# Binder edits at the helical face of a DUF4145 domain

The binder covers a helical face of a DUF4145 domain-containing protein from Actinomycetes, along with the loops on either side. This surface mixes aliphatic side chains with glutamines, histidines and charged residues. The binder, a 68-residue miniprotein, meets it with helices 2 and 4.

Target sequence: MTNADEVLRQARGVLGGTHAVPAAQVSRVAAILARQALEELIVERLAQLGAQAPGATMRSKLVCLRGLGDDAAAESAMIAWDGLSRACHLHAYELMSTPEEVGYLIGLVEALLEPSEAGTSAAG

Starting binder sequence: MSRREEAEEVLRALDRIEARGPDAALIANAFRRYIARQGESEDTLEDALEDMDDEDFDDFARLVEELD

Computed backbone of the complex, before any changes:
Amino acid sequence: MTNADEVLRQARGVLGGTHAVPAAQVSRVAAILARQALEELIVERLAQLGAQAPGATMRSKLVCLRGLGDDAAAESAMIAWDGLSRACHLHAYELMSTPEEVGYLIGLVEALLEPSEAGTSAAG
Amino acid sequence: MSRREEAEEVLRALDRIEARGPDAALIANAFRRYIARQGESEDTLEDALEDMDDEDFDDFARLVEELD
């Protein structure tokens, strides 16, 4: 079992109210957890493609992933990163991300648990 | 009270949360990684917290206090 998989299950548990987290904060806590899982998954995908950039920003890592030809994963990861990062913050004049929105973003991260389909035999 | 002292109190609260058990430790560790990404790659967590905007720090500190 990967660490990212366990962290994502905990994020969904927070959204579902199975943790001792105030109801007003479940989206933020879940977003922080899911963002950690996303970081780990992007690092793993870059390593599988032979790229390692310790110390690089997440934005740089995502650009690198797109440039290495994993365009769909990079696009999904960019959407998730932006949305989860916004959900982690609550400014006085901004609308809070809903549990449904965070759940959608978690779904994008969960899709990255699946390896690339490049090696899949479609002919059977 | 200085911002550094407030940052130290946030980190102590994360230590208390972590001590509650494995589920809480996952949350506390995710919060620490969140803090680390706000600063430079070689910054301490205290330095990263001090680098946060006042509004972001107050918001994050309140969240930690609600979980503590």

All structures and effects given here come from a structure prediction model, and real binding may differ. Each variant is made from the running best, initially the starting design, and is compared with it. Edits always refer to the binder.

## The end of helix 4 and the middle of helix 2

The first edit is E66D. Binder E66, near the end of helix 4, lies against target Q25 and forms a hydrogen bond with it. The edit is predicted to strengthen binding. D66 keeps the hydrogen bond but no longer rests on the glutamine. Aspartate offers the same carboxylate on a shorter side chain, so it may make the bond at less cost in flexibility. This variant becomes the running best.

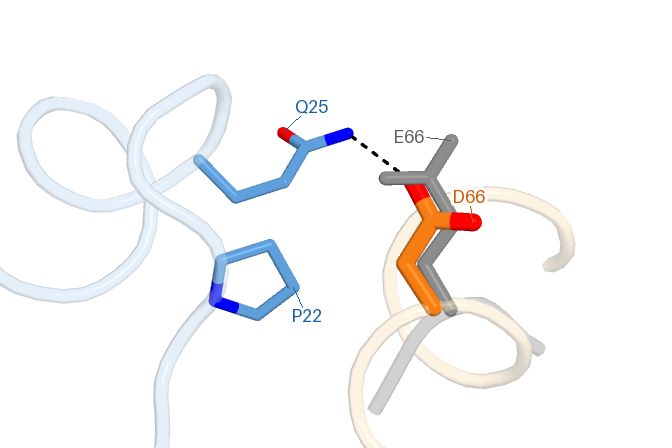
E66D is shown near target P22 and Q25, with the old side chain in gray, the new one in orange and target residues in blue. In every panel, a dashed line is a polar contact in that particular model; a bond that most other predictions lack is treated as absent in the text.

The next variant combines A30P and L67R. Binder A30, in helix 2, contacts target L33 and makes a backbone hydrogen bond to target Q36, while binder L67 sits on target V21 and V29. The pair is computed to be highly unfavorable, and the model cannot place the binder reliably. Proline tends to disrupt a helix, and arginine brings a charge to a nonpolar patch. Either could be responsible, and neither is kept.

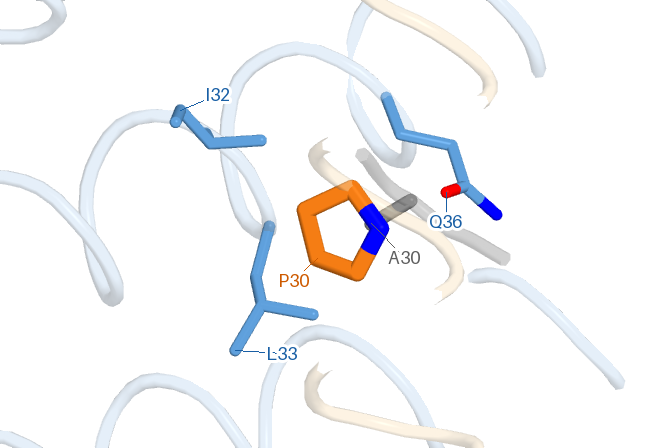
A30P is shown by target I32, L33 and Q36, with the variant laid onto the earlier design's pose.

A30S revisits the alanine beside target L33 and Q36, this time alone. It is predicted to be neutral. Serine retains the L33 contact and forms hydrogen bonds to target Q36 and the backbone of target I32, while binder D23 loses a hydrogen bond to target Q10. A small polar residue appears to fit, but its bonds may only repay the cost of shedding water. Alanine stays.

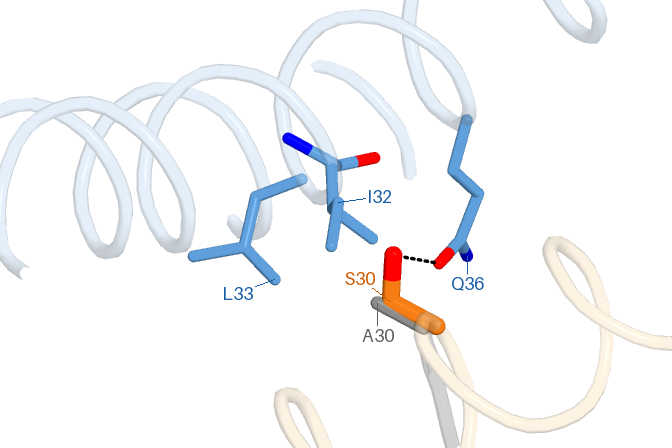
A30S is shown with target I32, L33 and Q36.

I27V shortens a helix 2 side chain that rests on target V29 and L33. The edit is expected to reduce affinity sharply. V27 only grazes target H19 and V29, and a new hydrogen bond from binder E55 to target H91 does not compensate. Although valine is just one carbon smaller, it seems too short to fill this hydrophobic space, so isoleucine is retained.

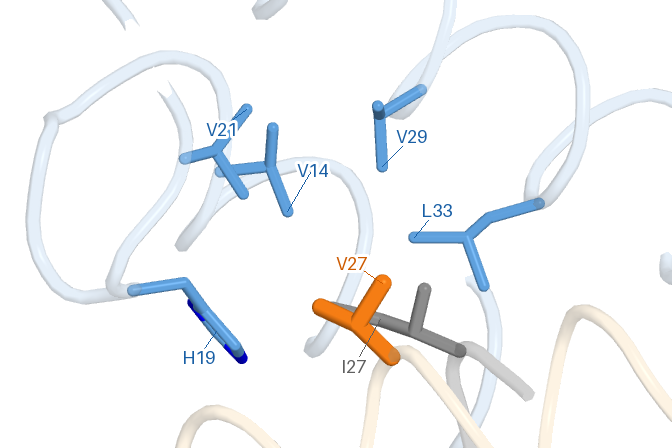
I27V is shown among target V14, H19, V21, V29 and L33.

L67F puts an aromatic ring in place of the helix 4 leucine that contacts target V21 and V29. The model predicts that this greatly diminishes binding. F67 still touches both valines and also reaches target H19, so lost contacts do not explain the result. The site may be sensitive to side-chain shape as well as hydrophobicity. The edit is dropped.

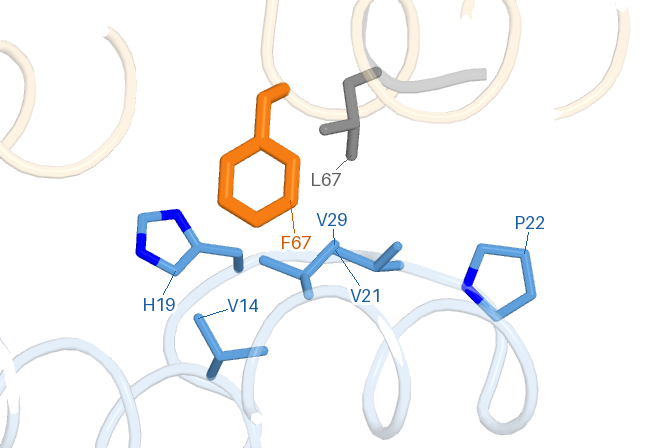
L67F is shown with target V14, H19, V21, P22 and V29.

R33K and D66Y are tested together. Binder R33, in helix 2, lies against target Q36 and forms a salt bridge with target E40, and binder D66 holds the hydrogen bond to target Q25. The combination is predicted to be strongly deleterious, and no dependable binding arrangement emerges. Lysine keeps the charge but has less reach and hydrogen-bonding capacity than arginine, while tyrosine replaces a compact carboxylate with a bulky ring. Their effects cannot be separated, and both are discarded.

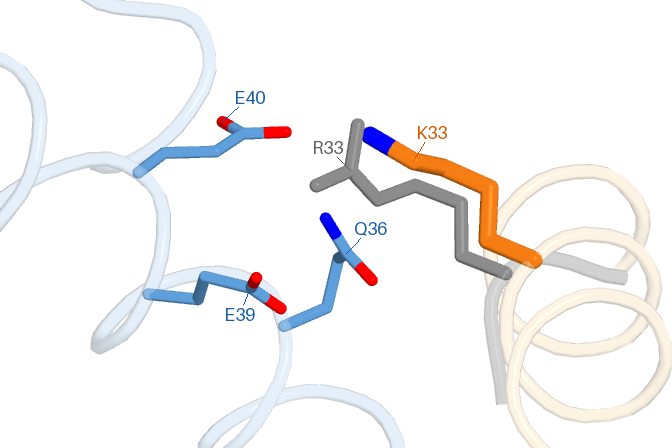
R33K is shown near target Q36, E39 and E40.

D66M changes only the aspartate bonded to target Q25. It is predicted to weaken binding substantially. Methionine lies against target P22 and Q25 without the hydrogen bond. Elsewhere, binder I27 loses contact with target V29, and binder D59 loses its bond to the backbone of target L90. In this arrangement, position 66 appears better served by a short polar group than by added nonpolar surface, and D66 stays.

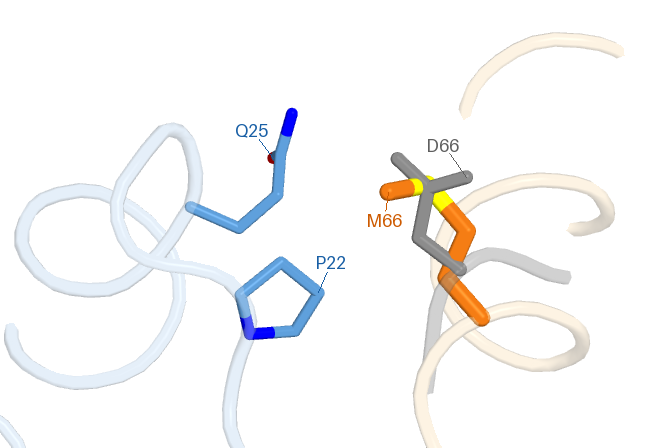
D66M is shown beside target P22 and Q25.

## Helix 4 and the loop around target L90

D59L replaces a helix 4 aspartate that forms a salt bridge with target R28, touches target L90 and accepts a hydrogen bond from its backbone. The edit is computed to be unfavorable. Leucine preserves only the nonpolar contact with L90. The likely cost is that the arginine and the backbone amide lose their polar partner, and the edit is not carried forward.

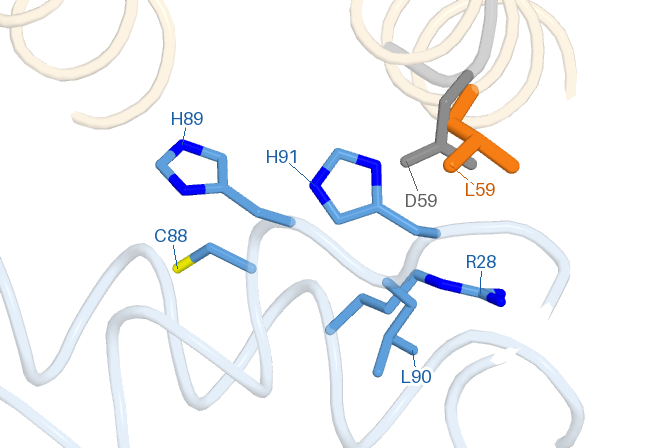
D59L is shown with target R28, C88, H89, L90 and H91.

E55S lies one turn earlier in helix 4, where the glutamate of the running best forms a hydrogen bond to the backbone of target A92. No appreciable change in affinity is expected. S55 loses that bond and merely brushes target H91. A bond at the rim of the interface, where water can readily substitute, probably contributes little. The running best is unchanged.

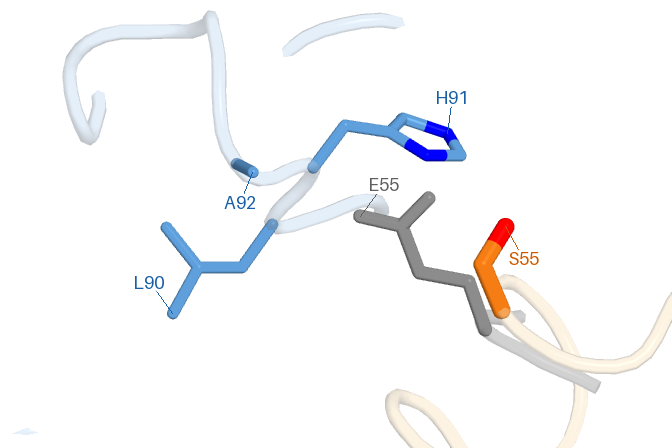
E55S is shown near target L90, H91 and A92.

E55L with D56Q alters the same glutamate and its neighbor, which has only a marginal contact with target H91. This variant is predicted to be neutral as well. L55 finds no lasting partner, and Q56 stays at the fringe of H91. Binder Y34 gains a contact with target H89, while binder D59 loses its bond to the L90 backbone. This edge seems tolerant of varied chemistry, and neither edit is adopted.

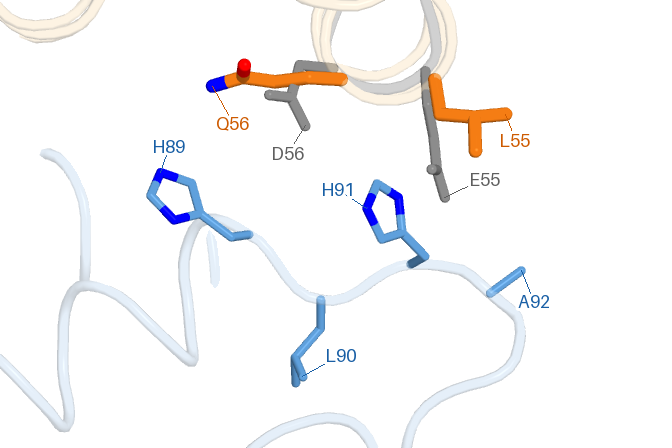
E55L and D56Q are shown by target H89, L90, H91 and A92.

## The loop around target H19 and the face beside target R28

The next variant pairs D23L with L67A. Binder D23, at the start of helix 2, touches target Q10 and forms a hydrogen bond with it, and binder L67 covers target V21 and V29. Together the edits are expected to reduce affinity greatly. L23 rests on target H19, and A67 makes no persistent contact. Binder D66 settles against target Q25, but the bond from binder D59 to the L90 backbone disappears. Losing a polar contact and uncovering the valines could each contribute. Both edits are dropped.

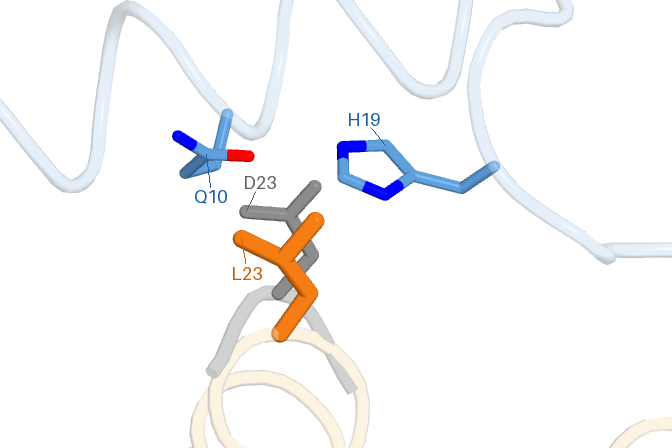
D23L is shown with target Q10 and H19.

F31Q and D56H come next. Binder F31, in helix 2, lies on target V29 and I32, whereas binder D56 scarcely reaches target H91. The pair is predicted to boost binding. The binder shifts on the target, with Q31 forming a hydrogen bond to target R28 and H56 only skimming target L90. Binder D23 leaves target Q10 for the nearby loop, where it lies against target A20 and bonds to its backbone and to target H19. Binder L26 loses contact with target E6, and binder I27 with target V29.

The new polar contacts may outweigh the lost hydrophobic ones, although neither edit is tested alone and the gain belongs to the pair. This variant, which also carries E66D, becomes the running best.

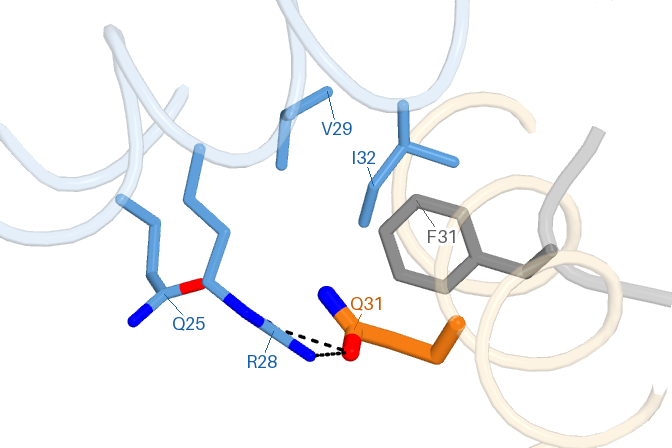
F31Q is shown with target Q25, R28, V29 and I32.

D23G and D59P are made in this shifted arrangement, where binder D23 bonds to target H19 and A20 and binder D59 only grazes target L90. The result is computed to be very unfavorable, and the binder's position becomes uncertain. Glycine removes the side chain that holds the loop, and proline is likely to distort helix 4. Either could account for the loss, and neither is kept.

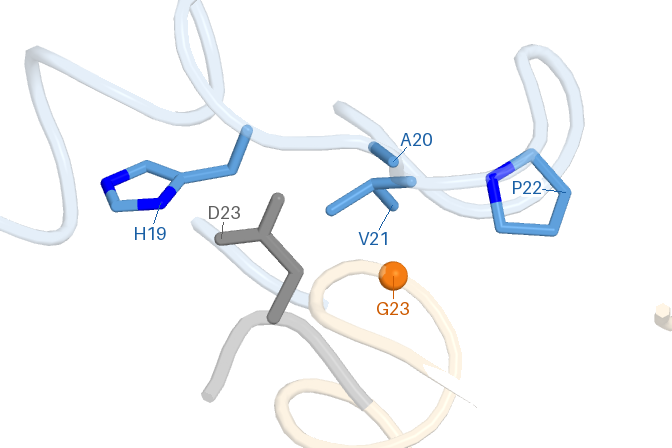
D23G is shown by target H19, A20, V21 and P22, with the variant laid onto the earlier design's pose.

L67I exchanges the leucine, now resting on target P22, for its isomer. It is predicted to diminish binding markedly. The binder moves again, placing I67 on target V21 and V29. Binder D23 gives up its bonds to target H19 and A20 and returns to target Q10, and binder L26 regains target E6. Branching close to the backbone may be incompatible with the shifted arrangement. As with phenylalanine, hydrophobicity alone seems insufficient, and leucine stays.

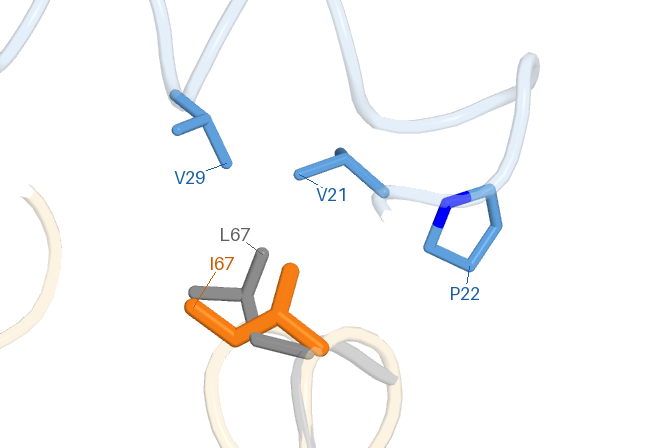
L67I is shown near target V21, P22 and V29, with the old binder laid onto the new pose.

## The helix around target I32 and its flanks

F60W enlarges a helix 4 ring that contacts target L90. A large reduction in affinity is expected. W60 lies on target I32 instead, and the binder is displaced. Binder I27 gains target V29, and binder Y34 touches target R35 and bonds to target H89, but binder D23 lets go of target H19 and A20. The larger indole probably cannot be accommodated without moving the binder, so phenylalanine is retained.

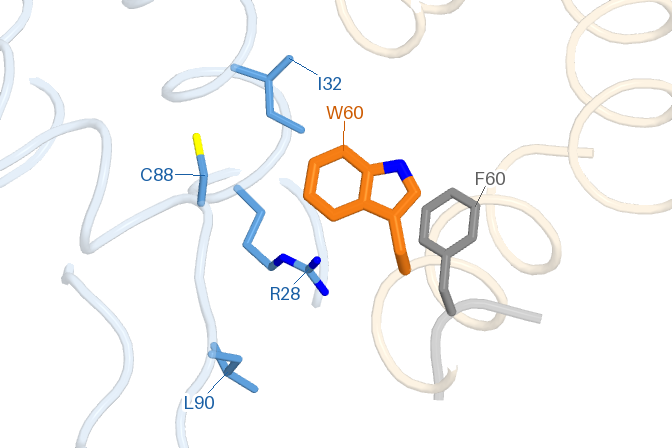
F60W is shown with target R28, I32, C88 and L90.

Y34L replaces the helix 2 tyrosine that spans target R28, I32 and C88. This edit is predicted to weaken binding severely, and the model finds no convincing placement for the binder. The broad ring appears to bridge separate parts of the target in a way the smaller leucine cannot. The edit is discarded.

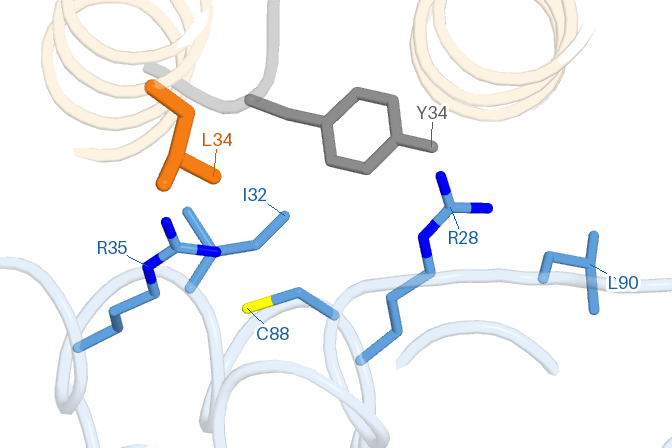
Y34L is shown among target R28, I32, R35, C88 and L90.

R33Y is combined with L63A. Binder R33 now lies along target Q36 and forms a hydrogen bond with it, while binder L63, in helix 4, rests on target Q25. The variant is predicted to be deleterious. Y33 contacts target I32, Q36 and E39 and bonds to E39, whereas A63 hardly reaches target Q25 and R28. Binder I27, A30 and L67 pick up target V29, L33 and Q25, respectively, but binder D23 again loses target H19 and A20. That loss or the space left by alanine may outweigh the added contacts. Neither edit is isolated, and neither is kept.

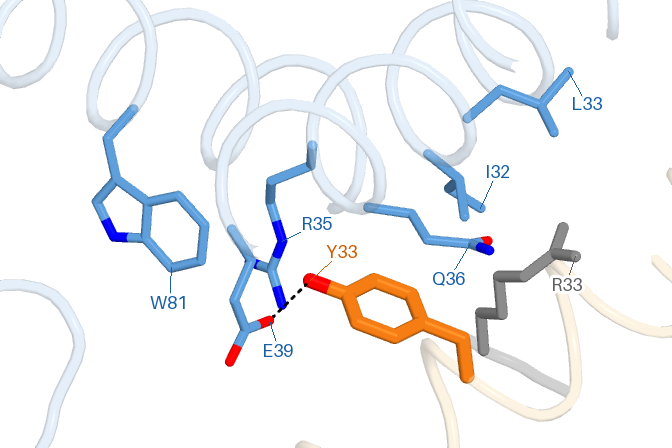
R33Y is shown with target I32, L33, R35, Q36, E39 and W81.

L26T and R37N lie toward opposite ends of helix 2. Binder L26 contacts target Q10, V14 and H19. Binder R37 rests on target W81 and forms a salt bridge with target E39, though it is close to the like-charged target R35. The pair is expected to reduce affinity strongly. T26 keeps only Q10, and N37 has just a hydrogen bond to E39. The binder shifts, bringing its I27, A30 and Q31 onto target V29, L33 and I32, respectively, and taking D23 off target H19 and A20. Reduced nonpolar coverage and the missing salt bridge are both plausible causes, and the edits are dropped.

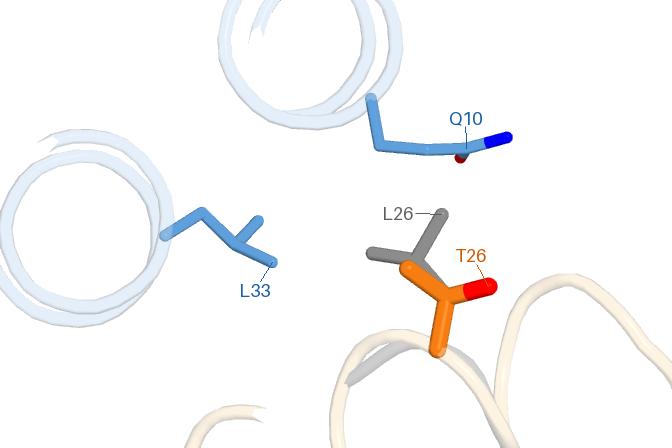
L26T is shown near target Q10 and L33, with the old binder laid onto the new pose.

## The complete interface

The best design overall carries F31Q, D56H and E66D. It is predicted to bind much more strongly than the starting design, and its interface is modelled with confidence.

Final binder sequence: MSRREEAEEVLRALDRIEARGPDAALIANAQRRYIARQGESEDTLEDALEDMDDEHFDDFARLVEDLD

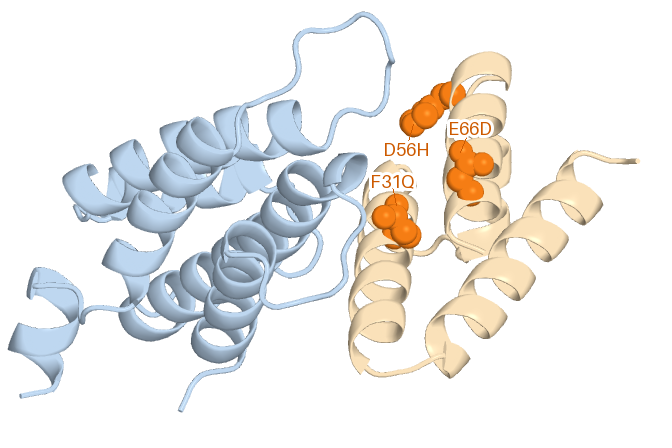
The final complex is shown with the target in pale blue, the binder in pale orange and the side chains that differ from the start as orange spheres.

The predictions favor a binder whose helix 2 combines close nonpolar fit with well-placed polar groups. The clearest preferences are tyrosine at 34, across target R28, I32 and C88, and isoleucine at 27, which ends up against target V21. Position 30, beside target I32, accepts alanine or serine. Evidence from paired edits supports aspartate at 23 for target H19 and A20, leucine at 26 for target V14 and its neighbors, and glutamine at 31 for target R28. It likewise supports arginines at 33 and 37, facing target Q36 and E39.

On helix 4, the predictions favor phenylalanine at 60 against target L90 and leucine at 67 against target P22, with less direct support for leucine at 63 on target Q25. Aspartate is preferred at 59 and 66, although both were tested singly only before the binder shifted and neither is a main contact afterward. Position 55 appears permissive, and position 56 makes little contact.

The changes to avoid, according to the model, are shrinking residues 27 or 34, enlarging residue 60, reshaping residue 67, and putting nonpolar side chains at 59 or 66. Proline within either helix also looks risky. Extra contacts alone are a poor guide, since several variants gain them while pulling binder D23 off the target's H19 loop, and each is predicted to bind more weakly.